Student: The target is the arsenite efflux transporter metallochaperone ArsD: MKKLEIYDPAMCCSTGVCGPEVDPVLVQFAADLKWVAEQGVTVQRYNLGQEPQAFAANADVVKQMATGMDRLPVVLVDGEIVSAGIYLTRAQLAHKLGLA

The starting nanobody, numbered sequentially, is: QVQLVESGGGVVQAGGSLRLSCAASGSTFNIFMMAWYRQAPGNVRRLVAAIMAENGRTNYEDSVRGRFTISRDNAENTVSLQMNSLKPEDTAIYYCNVLQVFPARAEAYVSWGQGTQVTVSS

Co-folded model of the target and the binder:
């Protein structure tokens, strides 16, 4: 079974709902990750503001961060980076995970 | 390596205010993020507030939003936490945290201060 890891930029929460502003891309992405987990995929999500040690411990993620903040989020499937700087659609997630 | 020294902790009545300060010294290049965490007795250390070096954007734990303000001064090597409307549940050891990211070697370092005690009495 595949493992999906997401390394998010510093945000108040991973759902995209923070105070008075709602980011519909982040809300949709959170729903898509819930769907991915329902398919039996192991999903692990890290927030830079909450888990900086997890970022520092992954050299591939640090390499992306060294380019700039716009390289977050970094998404990995089975430990390999499959995207950086964008939130994948559900169809893209399914494809990267072999669910399509 | 970065050395971090926290100050400003103490005992305060509920509803009161405190200002925490953290001075970073030593190898302070390539600071990516500065943050405050806290640890209440018997609990894990949790994020309170963070500020990004690149753009100054801030992030707050829900329970402190609107009451606490994180800021960096002009030197950018000092991070402060203004804590208003303090509650007994804010009682904890507060830790300063710095994340550095070094592009040339793709390396990152997380540094912690020794902590400063904040006690809010009712």
């Amino acid at each position: 079974m595949k493992k999906l890891e997401i390394y998010d930029p510093a945000m108040c929460c991973s759902t995209g709902v923070c105070g008075p502003e709602v980011d519909p891309v982040l809300v949709q992405f959170a729903a898509d990750l819930k769907w991915v987990a329902e398919q039996g995929v192991t999903v692990q999500r890290y927030n830079l503001g909450q888990e900086p040690q997890a970022f520092a411990a992954n050299a591939d993620v640090v390499k992306q961060m060294a380019t700039g903040m716009d390289r977050l989020p970094v998404v990995l499937v089975d430990g390999e980076i499959v995207s950086a700087g964008i939130y994948l659609t559900r169809a893209q997630l399914a494809h990267k995970l072999g669910l399509a | 390596q970065v050395q971090l020294v926290e100050s400003g902790g103490g005992v305060v009545q509920a509803g009161g205010s405190l200002r925490l300060s953290c001075a970073a010294s030593g190898s302070t290049f390539n600071i990516f993020m500065m943050a405050w965490y806290r640890q209440a007795p018997g609990n894990v250390r949790r994020l309170v507030a963070a500020i990004m070096a690149e753009n100054g954007r801030t992030n707050y734990e829900d329970s402190v939003r609107g009451r606490f303000t994180i800021s960096r001064d002009n030197a950018e090597n000092t991070v402060s936490l203004q804590m208003n409307s303090l509650k007994p549940e804010d009682t904890a050891i507060y830790y300063c945290n710095v994340l550095q990211v070094f592009p040339a070697r793709a390396e990152a370092y997380v540094s912690w201060g020794q902590g400063t005690q904040v006690t809010v009495s009712s």

All structures and binding effects here are computed, not measured.

I'm deciding whether to order F32E/L99M/E107S. Does it bind better or worse than the starting design?

Tutor: Worse, by prediction, with no reliable pose. The binder's Phe32, in CDR1, rests against target Met65 and Met69, while Leu99 and Glu107 in CDR3 only graze ArsD. Glutamate probably suits those greasy methionines poorly, though any of the replacements could contribute.

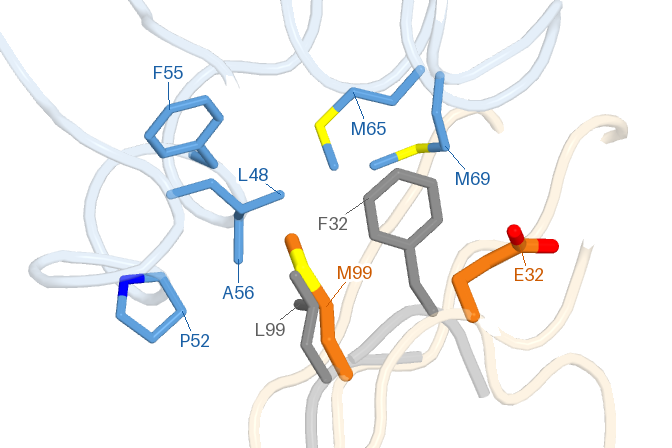
L99M and F32E near target Leu48, Met65 and Met69, with old side chains gray, new ones orange and target residues blue. These views use one predicted model apiece and draw its polar contacts as dashes; the text counts only contacts that most of the models share.

Student: Would F32D/P103A lose grip on the target?

Tutor: Yes, its predicted grip loosens and its placement is uncertain. Another acid replaces the binder's Phe32 ring, which may again cost nonpolar contact, but Pro103 also gives up the ring that meets target Ala66.

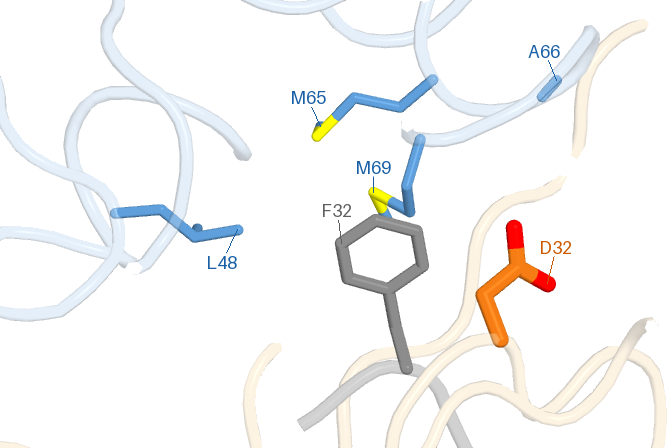
F32D near target Leu48, Met65, Ala66 and Met69.

Student: Is the binder improved by E54W/N59W/P103E?

Tutor: It appears not; predicted binding worsens sharply, without a dependable pose. In CDR2, Glu54 brushes target Met69 and Asn59 lies against target Met11. Tryptophans may crowd these spots, while Glu103 brings charge toward target Ala66.

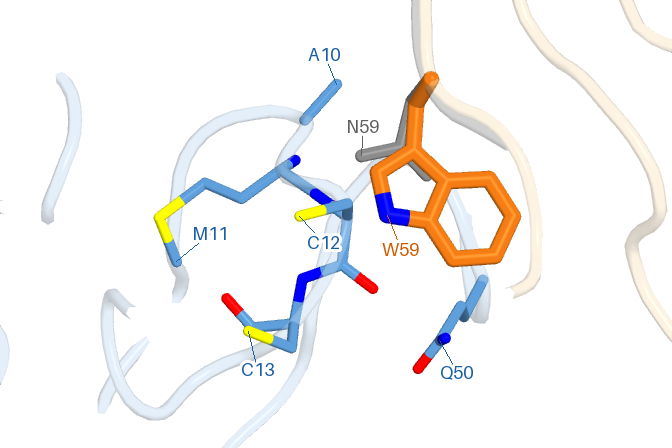
N59W overlaid on the incumbent's pose, near target Met11, Cys12 and Gln50.

Student: Does N59Y/L99Y/V101D bind better or worse than the incumbent?

Tutor: Far worse in the prediction, which settles on no clear arrangement. Bulky rings replace the binder's Asn59 and Leu99, the latter just reaching target Leu48 and Met65. Aspartate is also a doubtful substitute for Val101 against nonpolar target Ala66.

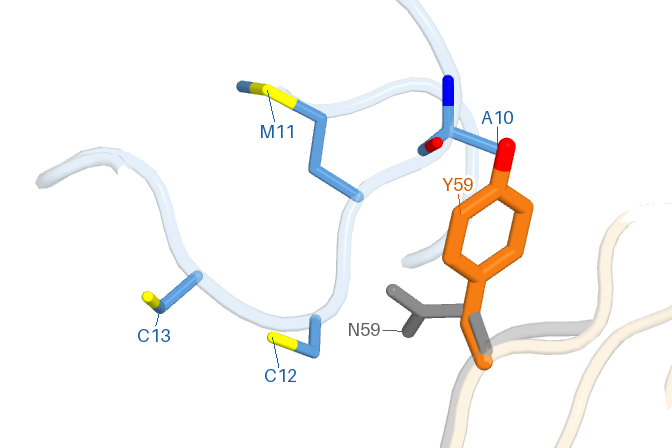
N59Y overlaid on the incumbent's pose, near target Ala10 through Cys13.

Student: Would E54I/N59F/A106V lose grip?

Tutor: Yes, its expected grip loosens greatly, and the pose is unresolved. Every aromatic tried at binder position 59 accompanies a large drop, suggesting limited room by target Met11. None comes alone, however: here Glu54 changes too, as does Ala106, which touches target Lys63.

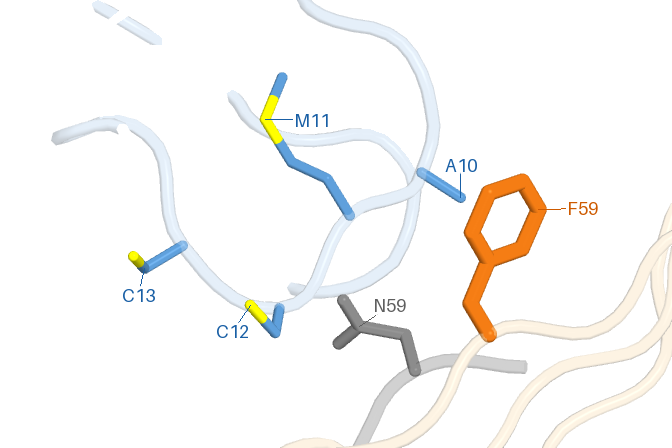
N59F near target Ala10 through Cys13.

Student: Does M52V/P103V improve the binder?

Tutor: It appears not; predicted binding drops, leaving no trustworthy pose. The binder's Met52 reaches target Met69, which shorter valine may miss. Losing Pro103 beside target Ala66 could also relax CDR3's shape.

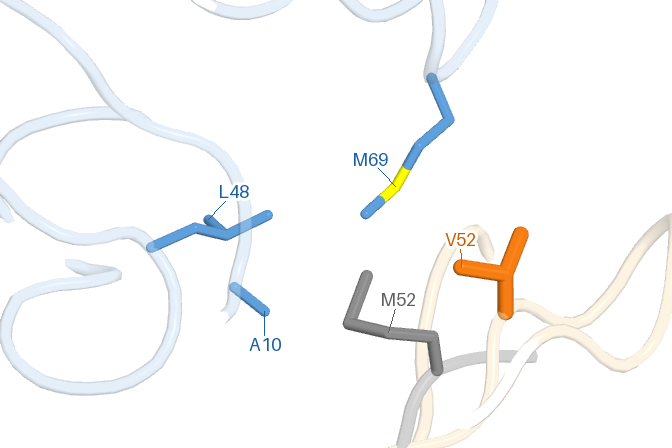
M52V near target Ala10, Leu48 and Met69.

Student: Should I expect better or worse binding from M33H/A106M?

Tutor: Worse; computed binding falls and the docking is uncertain. The binder's Met33 nestles against target Leu48, where rigid, more polar histidine may fit less well. Met106 also adds bulk where alanine meets target Lys63.

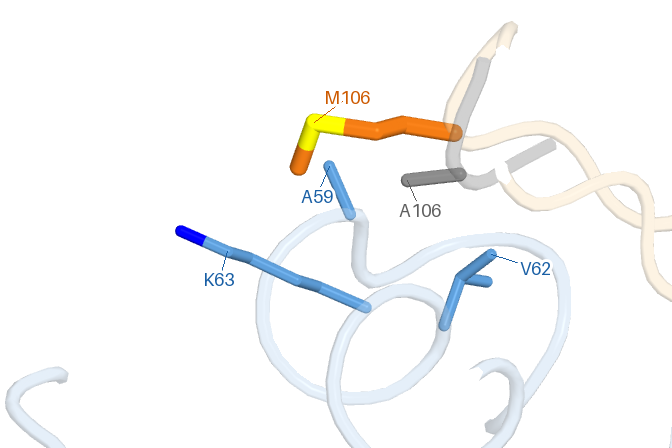
A106M near target Ala59, Val62 and Lys63.

Student: If V101I/A108V were made, would it lose grip?

Tutor: Yes, much of it, according to the prediction, and no convincing pose emerges. Both CDR3 side chains grow toward helical target surface: Val101 meets target Ala66, and Ala108 meets target Ala56 and Val62. Crowding at either is possible.

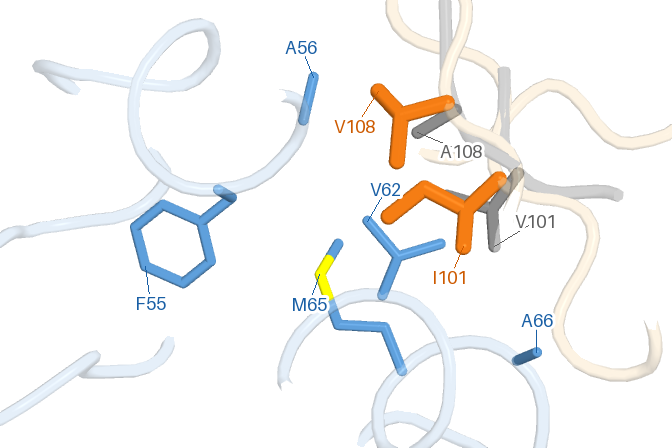
A108V and V101I overlaid on the incumbent's pose, near target Ala56, Val62, Met65 and Ala66.

Student: Is the binder improved by F32S/V101T?

Tutor: It appears not; modelled binding is far weaker, with no firm placement. Hydroxyl groups replace nonpolar surface facing target Met65, Met69 and Ala66, plausibly weakening that hydrophobic patch.

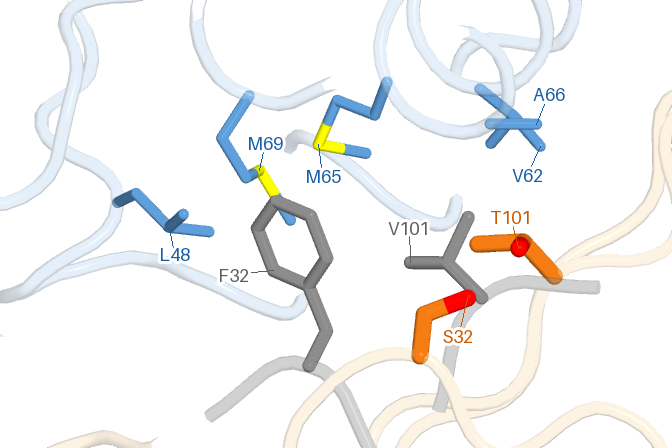
V101T and F32S near target Met65, Ala66 and Met69.

Student: Before I order V101I/E107R/A108G, is it better or worse than the incumbent?

Tutor: Better; predicted binding improves, making it the incumbent. Ile101 covers target Val62 and Met65 as well as Ala66. Gly108 trades alanine's side-chain contacts for a backbone-to-backbone hydrogen bond with target Ala56, perhaps by letting the loop approach closer. Arg107 only skims ArsD, and the binder's Ala106 gains target Ala59. Since Ile101 is tolerated here, Val108 becomes the likelier culprit in round eight.

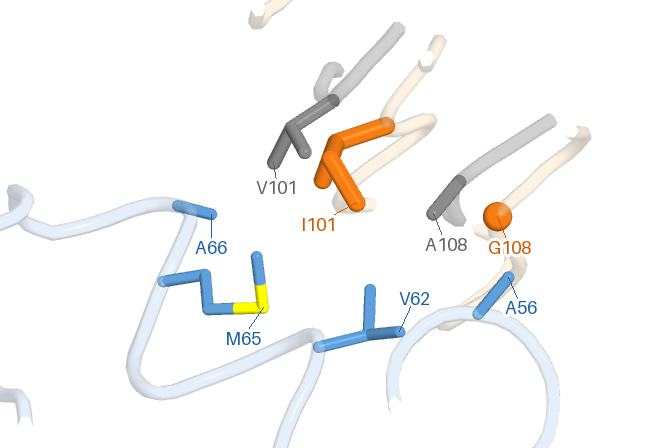
V101I and A108G near target Ala56, Val62, Met65 and Ala66.

Student: Would adding N30G/A104R loosen its grip?

Tutor: No, its predicted grip tightens, and both replacements carry forward. Neither position touches ArsD steadily, before or after, so the effect seems indirect. The binder's Phe32 gains target Leu48, and Glu54 now leans on target Met69 and hydrogen-bonds to its backbone. Binder Tyr37 loses some packing against target Gly49.

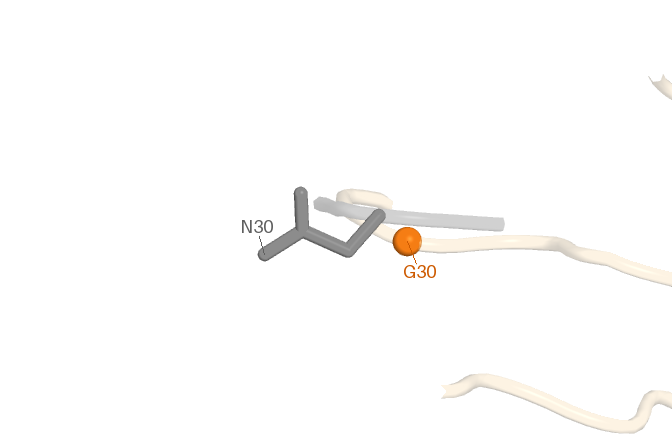
N30G, with no target residue close enough to draw.

Student: Is that incumbent improved by I101R/V110Q?

Tutor: It appears not; predicted binding falls steeply and the pose becomes unclear. Long, charged arginine replaces the isoleucine covering target Val62, Met65 and Ala66. Polar glutamine replaces the valine against target Pro52 and Gln53. Either could spoil a compact nonpolar fit.

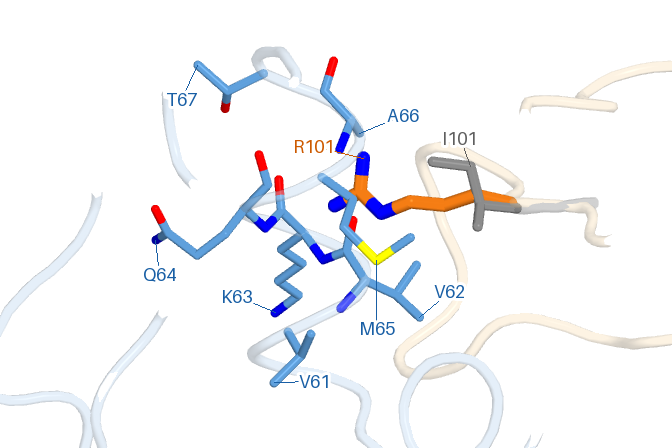
I101R overlaid on the incumbent's pose, near target Val62, Met65 and Ala66.

Student: Does F29S/A106T bind better or worse?

Tutor: Better, by prediction, so it becomes the incumbent. The contacts don't explain why. Binder position 29 has no stable contact either way, Thr106 only brushes target Asn58, Ala59 and Val62 where alanine sat against Ala59, and the binder's Pro103 leaves target Ala66.

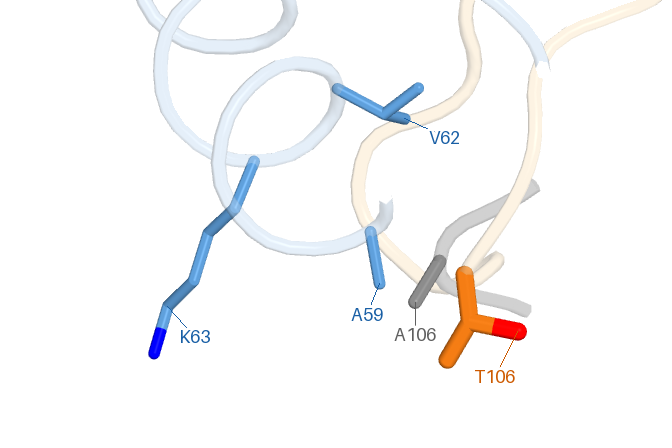
A106T near target Ala59, Val62 and Lys63.

Student: Would N55W/F102E/G108L lose grip?

Tutor: Yes, its modelled grip loosens greatly, and the binder shifts. Leu108 touches target Phe55, Ala56, Val62 and Met65 but forfeits glycine's hydrogen bond. Trp55 loses asparagine's contact with target Met69, and Glu102 loses phenylalanine's light touch on ArsD. Binder Tyr37, Leu99 and Thr106 gain contacts, but Met33 leaves target Leu48 and Glu54 releases target Met69. Leucine may wedge the binder out of position.

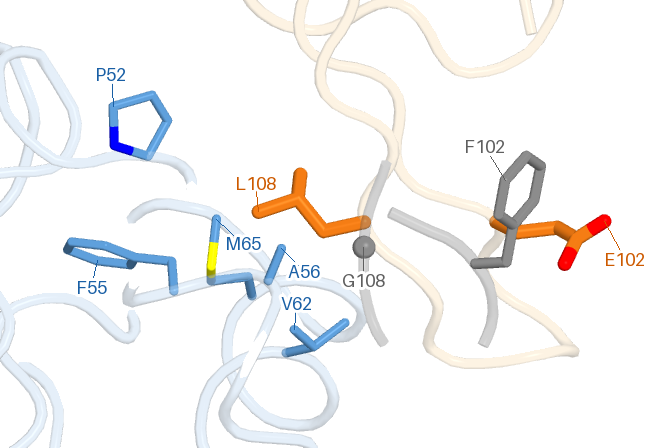
G108L and F102E near target Phe55, Ala56, Val62 and Met65.

Student: Does T106G/G108A improve the binder?

Tutor: It appears not; predicted binding is far worse. Ala108 rests on target Ala56 and Val62 again, without the backbone hydrogen bond, while Gly106 remains marginal. Binder Pro103 regains target Ala66, but Glu54 and Asn55 lose target Met69. Even a methyl at 108 may hold the loop away, though Gly106 could share the blame.

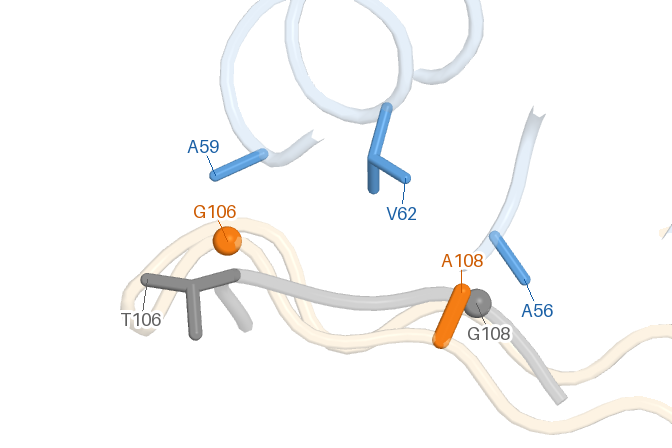
G108A and T106G near target Ala56, Ala59 and Val62.

Student: Is F102W/V110P better or worse than the incumbent?

Tutor: Far worse, as computed, with no credible pose. The binder's Phe102 only grazes target Val62 and Ala66, whereas Val110 sits against target Pro52 and Gln53. Proline there may distort the backbone, or the larger tryptophan may disturb CDR3.

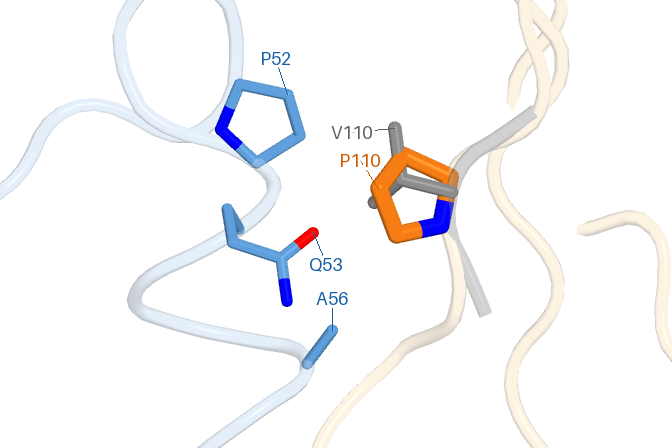
V110P overlaid on the incumbent's pose, near target Pro52, Gln53 and Ala56.

Student: Which design comes out best?

Tutor: The one carrying F29S/N30G/V101I/A104R/A106T/E107R/A108G. It is predicted to bind far better than the start, with moderate confidence in its interface.

Its sequence is: QVQLVESGGGVVQAGGSLRLSCAASGSTSGIFMMAWYRQAPGNVRRLVAAIMAENGRTNYEDSVRGRFTISRDNAENTVSLQMNSLKPEDTAIYYCNVLQIFPRRTRGYVSWGQGTQVTVSS

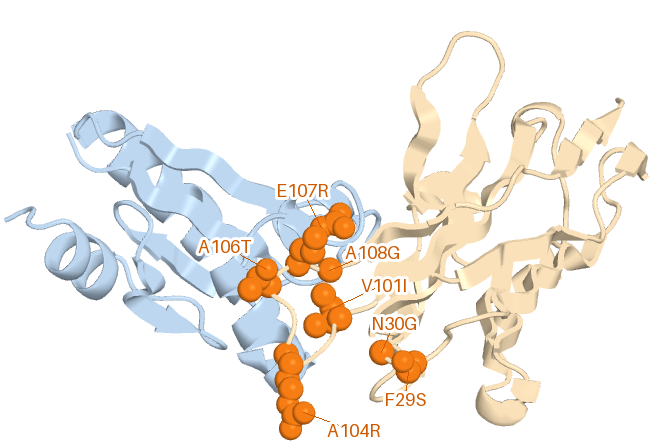
The final complex, with target pale blue, binder pale orange and side chains changed from the start as orange spheres.

Student: What does ArsD want from a binder?

Tutor: The predictions favor nonpolar cover for target Leu48, Val62, Met65, Ala66 and Met69, supplied by binder Phe32, Met33, Met52 and Ile101, plus compact Val110 against target Pro52 and Gln53. They favor glycine at 108, bonding to target Ala56's backbone.

They also favor keeping the binder's polar groups that hydrogen-bond to target backbone: Tyr37 to Gly49, Glu54 to Met69, Asn59 to Cys12 and Asp62 to Gly19. Binder Leu47 and Asn55 add contact with target Gly49 and Met69, respectively.

They disfavor polar or charged residues at binder positions 32 and 101, aromatics at 59, side chains at 108, and glutamine or proline at 110. Because replacements always come in combination, each preference remains an inference.